The target is a bacterial sulfurtransferase of the TusA family.

Target sequence: MKPKADHYLDLRGIIPPISLLKVTQMFREMKPNEILEILGRDPDTRTDMFKILPDFAYDLIVMEEMEQDASYRVQVKKRTDIRNK

Starting antibody Fv, with heavy (HC) and light (LC) chains each numbered sequentially: VH: QVQLVQSGSELKKPGASVRISCKASGYTLTDSGINWVRQAPGQGLEWMGWIYAGAGEPTYAQAFTGRFVFSLDTSVNTAYLQINSLEAGDTAVYYCARTSKVRGGAIAYWGQGTLVTVSS VL: QSALTQPPSASGSPGQSVTISCTGTSSDVVTFFFLSWYQQHPGSAPKLIIYEVSKRPSGVPDRFSGSKSGNTASLTVSGLQAEDEADYYCSSRLISNITVFGGGTKLTVL

Backbone model:
């Protein structure tokens, strides 16, 4: 059973530059250990969001592709950043 | 450009410990972390886990929780793998390796490998 | 035992094409969007040849190509040459940022 997310973004129908901005802004505002669920359809956004998030700042929890409409569902969990202590 | 240079081969007896070094150049370990990968003779690649500066604890694959310890010394841009209580089954080549963010986290940079031989 | 399964061997004659499969045990465990392929010659470290399923790093010949369908990724080596004789590994992320390698495929050029 997949964990329940604390935050949700539906990026279907949103152009990629805006989608990436929304992901970055939401992730910045999340607290440690919170989970963001992202639903989208654009394959470029799917690839690029993992290039804009710091690699060591999150854990990938869910990555699914829905066969009926090629949409994707992603969950990322924000890690505690101890470098700022 | 990015280069990972590992310490030389080791011959050890069961029960001893070994520490393998992995010196990075062309990038700073505070900017990216290090993966460790094991390959026993004639066998496939096994991901052991990874470490980066700023993480509280390293991440270990389940099979490597216990006797295997990752550490970093950022002052000399070097990662370490320590293996305690060596067993004959620890005989392997150990690689340090770095992922590439622009390549979707693929492991793009590899050290030359360090052979550890455990025999009585 | 790996979450990614590869055939233990494959073979072809020079000039032919060979396809090596990499099958996941469950689609909700393996993230095939980030699947990569590595080539390893004896005595050498692995070398990345395909990333993000189908992309080639600079310097990798275009006779190496990758694809996926469902829970299976494929590496195709066309125009087979003697130097392609090596071990080939697929790799991807599992959930929780754990990385896994397939068991490897020994490609023999006949």

All structures and binding outcomes here are computed predictions, not measurements.

The first candidate combines HC W50M with LC F34H and is predicted to bind more weakly than the starting design. Originally, HC W50 rests against the target's F56, and LC F34 against its F50 and M63. The new contacts cannot be reliably modelled, but a smaller methionine and a more polar histidine may cover these hydrophobic residues less well.

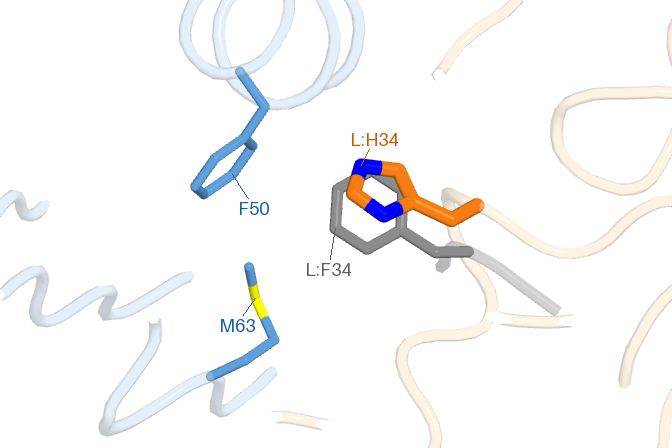
LC F34H beside target F50 and M63, with the old side chain gray, the new one orange and target residues blue. Dashes in these pictures mark polar contacts in a single prediction; the discussion ignores those that don't recur across predictions.

With LC T31A, F34L and S96N, predicted binding is about unchanged. LC A31 and L34 only graze the target, while LC N96 keeps the backbone hydrogen bond to target L60. LC R93 leaves that leucine, but LC V30 meets it and LC F33 reaches target F50, perhaps compensating. The starting design remains the running best.

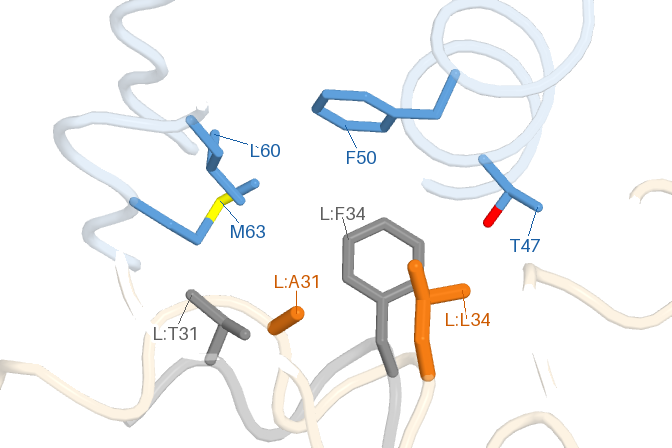
LC F34L and T31A with target T47, F50, L60 and M63.

Pairing LC S96Y with LC T99Y is predicted to strengthen binding. LC Y96 preserves the backbone bond to target L60 and adds packing against target I61, a natural partner for an aromatic ring. LC Y99 makes no steady contact, and LC R93 loses L60. The added packing may explain the gain, and both replacements enter the running best.

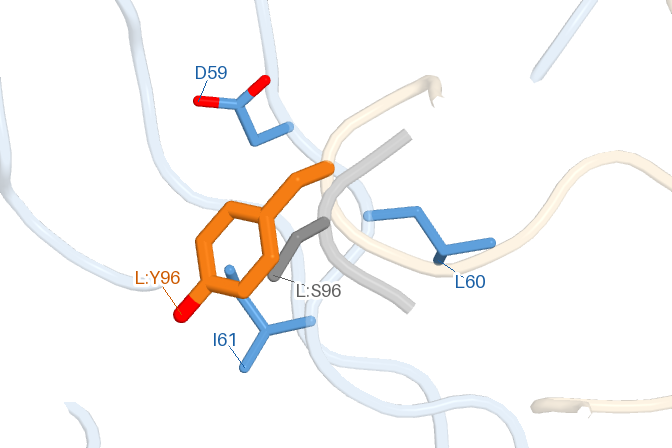
LC S96Y with target D59, L60 and I61.

HC Y52Q, LC E52K and LC Y96H together make the modelled interaction much weaker, with no dependable pose. In the running best, HC Y52 lies against target F56 and hydrogen-bonds to target R83, a double role glutamine may struggle to fill. LC E52 only brushes target T47, but a lysine there could be repelled by nearby target K51.

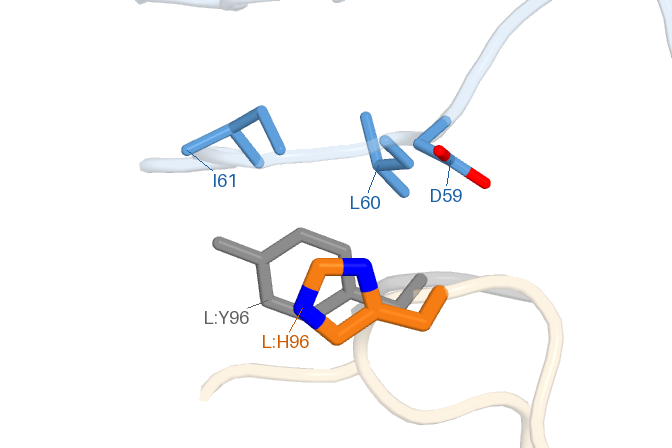
LC Y96H, laid onto the earlier design's pose, with target D59, L60 and I61.

A candidate carrying HC Y52D, LC V30L and LC Y96R is predicted to bind far more weakly. Its placement is uncertain, so the old contacts are the only guide. LC V30 touches target M63, and the two tyrosines cover target F56 and I61. Swapping both rings for charged groups plausibly suits those nonpolar partners poorly.

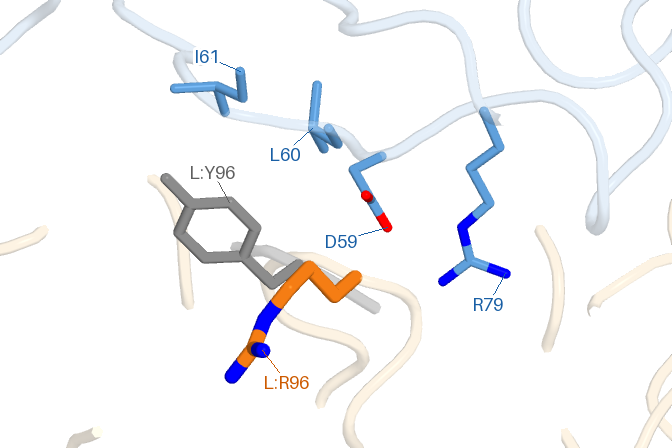
LC Y96R with target D59, L60, I61 and R79.

Predicted binding falls sharply with HC G33Y, HC Y52W and LC F33Y, and no reliable pose emerges. All three add bulk: HC G33 and Y52 sit by target F56, and LC F33 lies against target R46, M63 and E65. Crowding is possible, as is a cost from losing the HC Y52 hydroxyl.

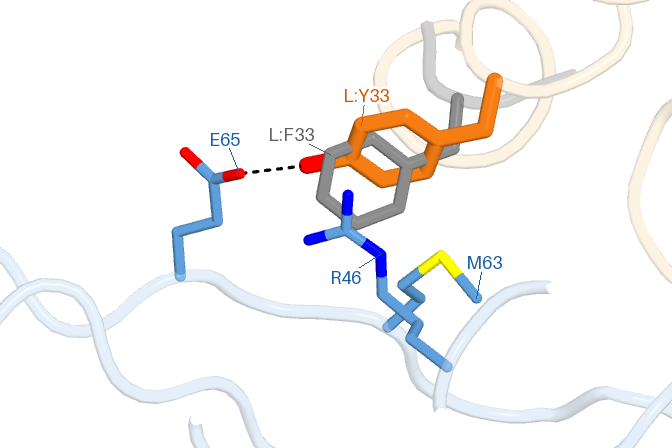
LC F33Y with target R46, M63 and E65.

The combination of HC A53S, HC V102A and LC F34Y is predicted to weaken binding. The original HC residues make only glancing contacts, whereas LC F34 nestles among target F50, L60 and M63. A hydroxyl may be unwelcome in that oily patch, though the model leaves the new arrangement unresolved.

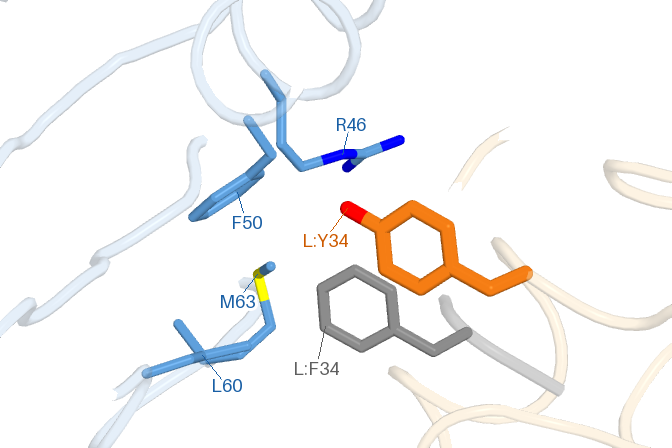
LC F34Y with target R46, F50, L60 and M63.

With HC Y52S, LC E52D and LC N97L, the modelled interaction gets much weaker and the pose becomes uncertain. LC N97 normally hydrogen-bonds to target D59 and the backbone of target Y58, which leucine's side chain cannot do. Serine also removes the ring against target F56, so either loss could matter.

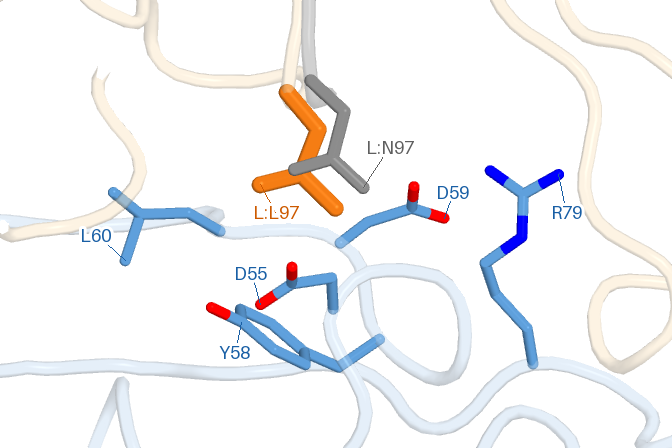
LC N97L with target D55, Y58, D59, L60 and R79.

HC S32N plus LC F33S is predicted to bind more weakly. HC S32 only skims target D55 and F56, while LC F33 spans target R46, M63 and E65. No trustworthy pose is available, but serine is probably too small to replace that broad contact.

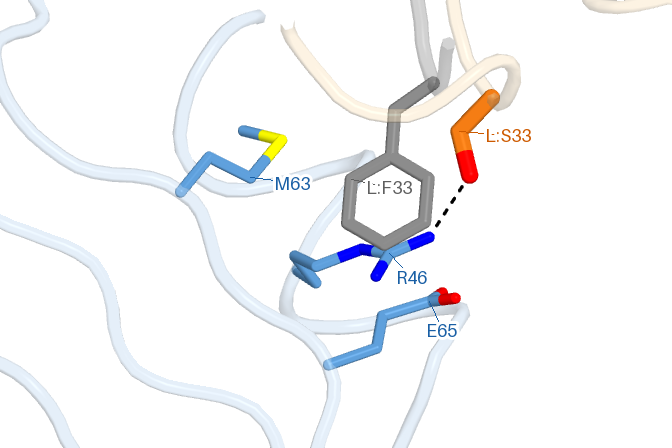
LC F33S with target R46, M63 and E65.

LC V30N and Y96N leave predicted binding roughly where it was, and the running best stays. LC N30 loses the contact with target M63, and LC N96 gives up target I61 while retaining the backbone bond to target L60. The ring at LC 96 thus looks dispensable, which tempers the packing explanation for the earlier gain.

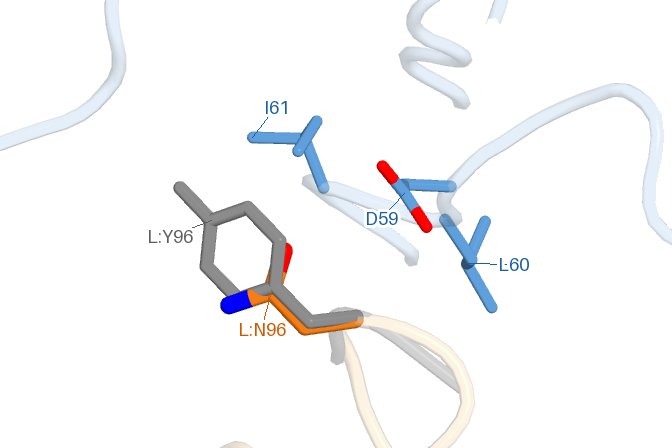
LC Y96N with target D59, L60 and I61.

Combining HC A53L with LC N97F is predicted to weaken binding greatly, leaving no credible pose. Phenylalanine cannot supply the asparagine's hydrogen bonds to target Y58 and D59. Leucine may also crowd target I82 and R83, which the alanine just reaches.

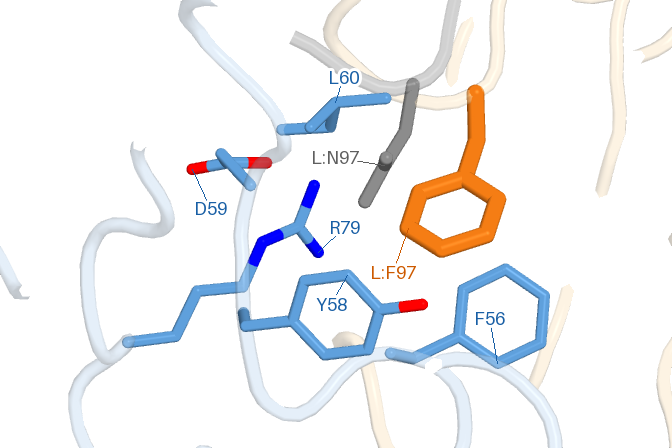
LC N97F with target F56, Y58, D59, L60 and R79.

The candidate with HC V102E and G105H is predicted to bind far more tightly. HC H105 hydrogen-bonds to the backbone of target F50, where glycine made no steady contact. HC E102 still only grazes target K51, though their opposite charges may help. Elsewhere, HC S32 bonds to target D55 as HC K101 stops packing there, and LC N97 gains a bond to the backbone of target L60. The pair joins the running best and shares the credit.

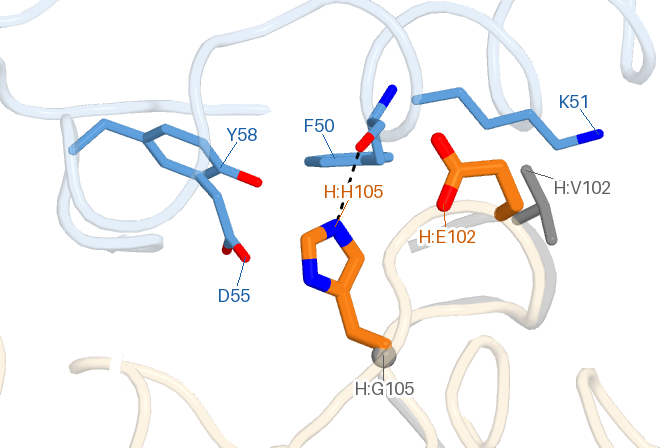
HC G105H and V102E with target F50, K51, D55 and Y58.

With HC G54D and LC T31S, the modelled interaction gets weaker. LC S31 keeps the contact with target M63, but HC D54 loses glycine's backbone hydrogen bond to target I82. Bonds from HC T30 and Y52 to target R83, and from HC S32 to target D55, vanish too, despite new HC H105 contacts with target F50 and D55. This loop may need glycine's compactness to approach closely.

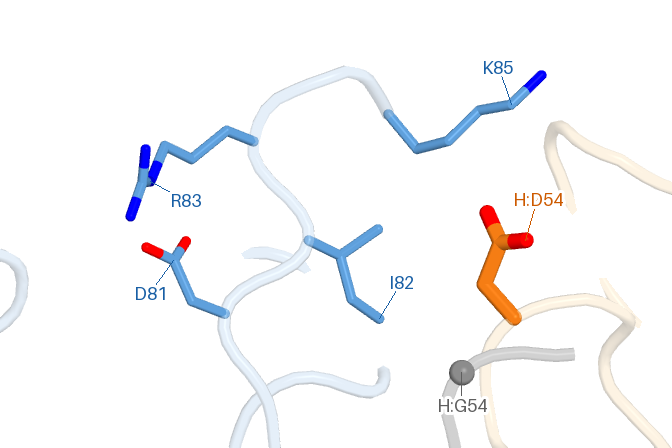
HC G54D with target D81, I82, R83 and K85.

HC T28S, HC A55S and LC V30L are together predicted to strengthen binding, and all are carried forward. LC V30 has no steady contact in the preceding design, whereas the longer leucine reaches target L60 and M63. HC S28 makes no lasting contact and HC S55 only brushes target R79 and I82, so hydrophobic packing is the likeliest explanation.

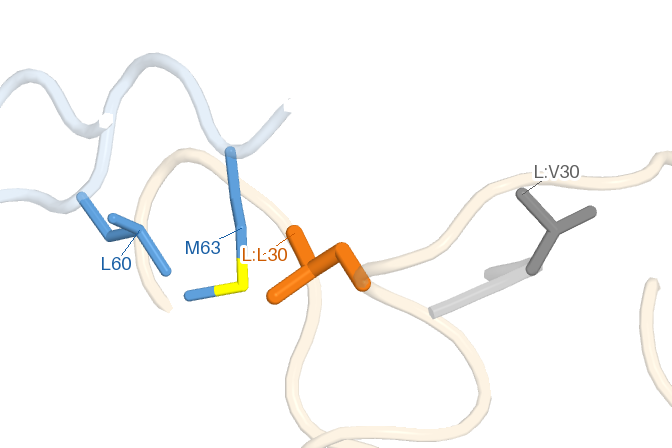
LC V30L with target L60 and M63, the old binder laid onto the new pose.

On this updated running best, HC G54D with LC T31S is predicted to bind much more weakly. Neither residue at LC 31 steadily touches the target, pointing suspicion at the aspartate. The backbone bond to target I82 and both bonds to target R83 disappear again, and HC W50 leaves target R79. HC H105 gains the same contacts as before, apparently too little to compensate.

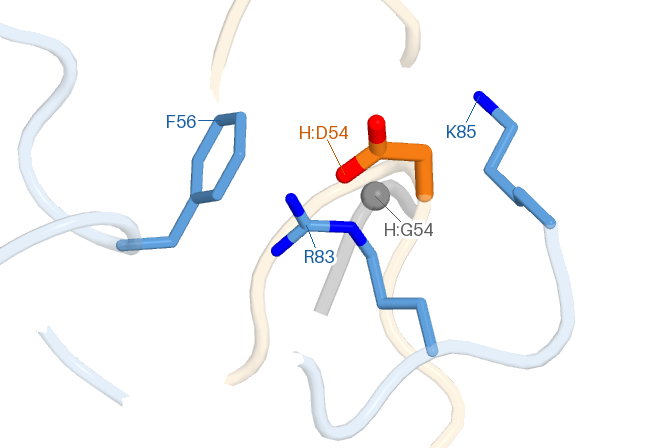
HC G54D with target F56, R83 and K85, the old binder laid onto the new pose.

Pairing HC G54D with LC R93L makes the modelled interaction far weaker, with no convincing pose. Besides removing the glycine that bonds to target I82, it takes away an arginine that now both packs against and hydrogen-bonds to target Y58. Leucine's side chain could offer only the packing.

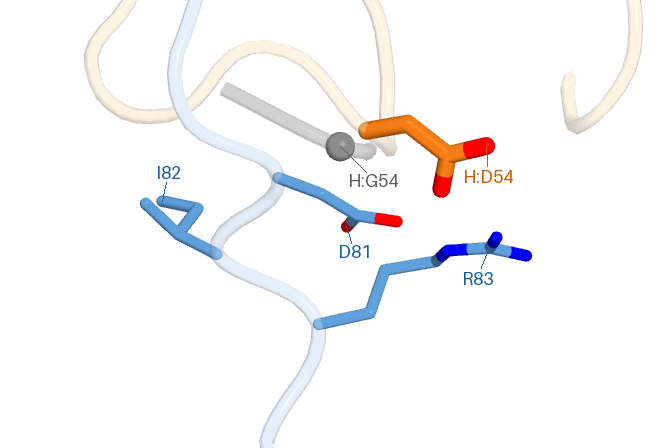
HC G54D with target D81, I82 and R83.

The best design overall carries HC T28S, A55S, V102E and G105H with LC V30L, S96Y and T99Y. It has a confidently modelled interface and is predicted to bind far more tightly than the start.

Final sequence: VH: QVQLVQSGSELKKPGASVRISCKASGYSLTDSGINWVRQAPGQGLEWMGWIYAGSGEPTYAQAFTGRFVFSLDTSVNTAYLQINSLEAGDTAVYYCARTSKERGHAIAYWGQGTLVTVSS VL: QSALTQPPSASGSPGQSVTISCTGTSSDVLTFFFLSWYQQHPGSAPKLIIYEVSKRPSGVPDRFSGSKSGNTASLTVSGLQAEDEADYYCSSRLIYNIYVFGGGTKLTVL

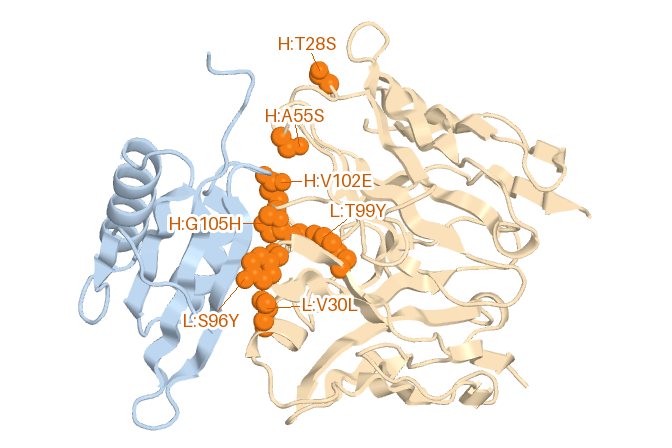
The final complex, target pale blue and binder pale orange, with side chains that differ from the start as orange spheres.

For this target, the predictions favor hydrophobic cover supported by hydrogen bonds to exposed backbone. LC L30, F33 and F34 cover the target's F50, L60 and M63 patch, while the rings of HC W50 and Y52 meet target F56. Along the target's Y58 to I61 strand, the favored residues are arginine at LC 93, nonpolar isoleucine at LC 95 and a small amide at LC 97. LC 96 bonds through its backbone and accommodates serine, asparagine or tyrosine.

Around target F50 to L53, the models favor hydrogen-bonding side chains at HC K101 and H105, with acidic LC E52 pairing with target K51. Glycine at HC 54 suits the close approach to target I82 and R83.

The changes to avoid are aspartate at HC 54, hydrophobic residues at LC 97 and replacing HC Y52. Each recurs in candidates with weaker predicted binding, although always alongside other replacements, so their individual costs remain inferred.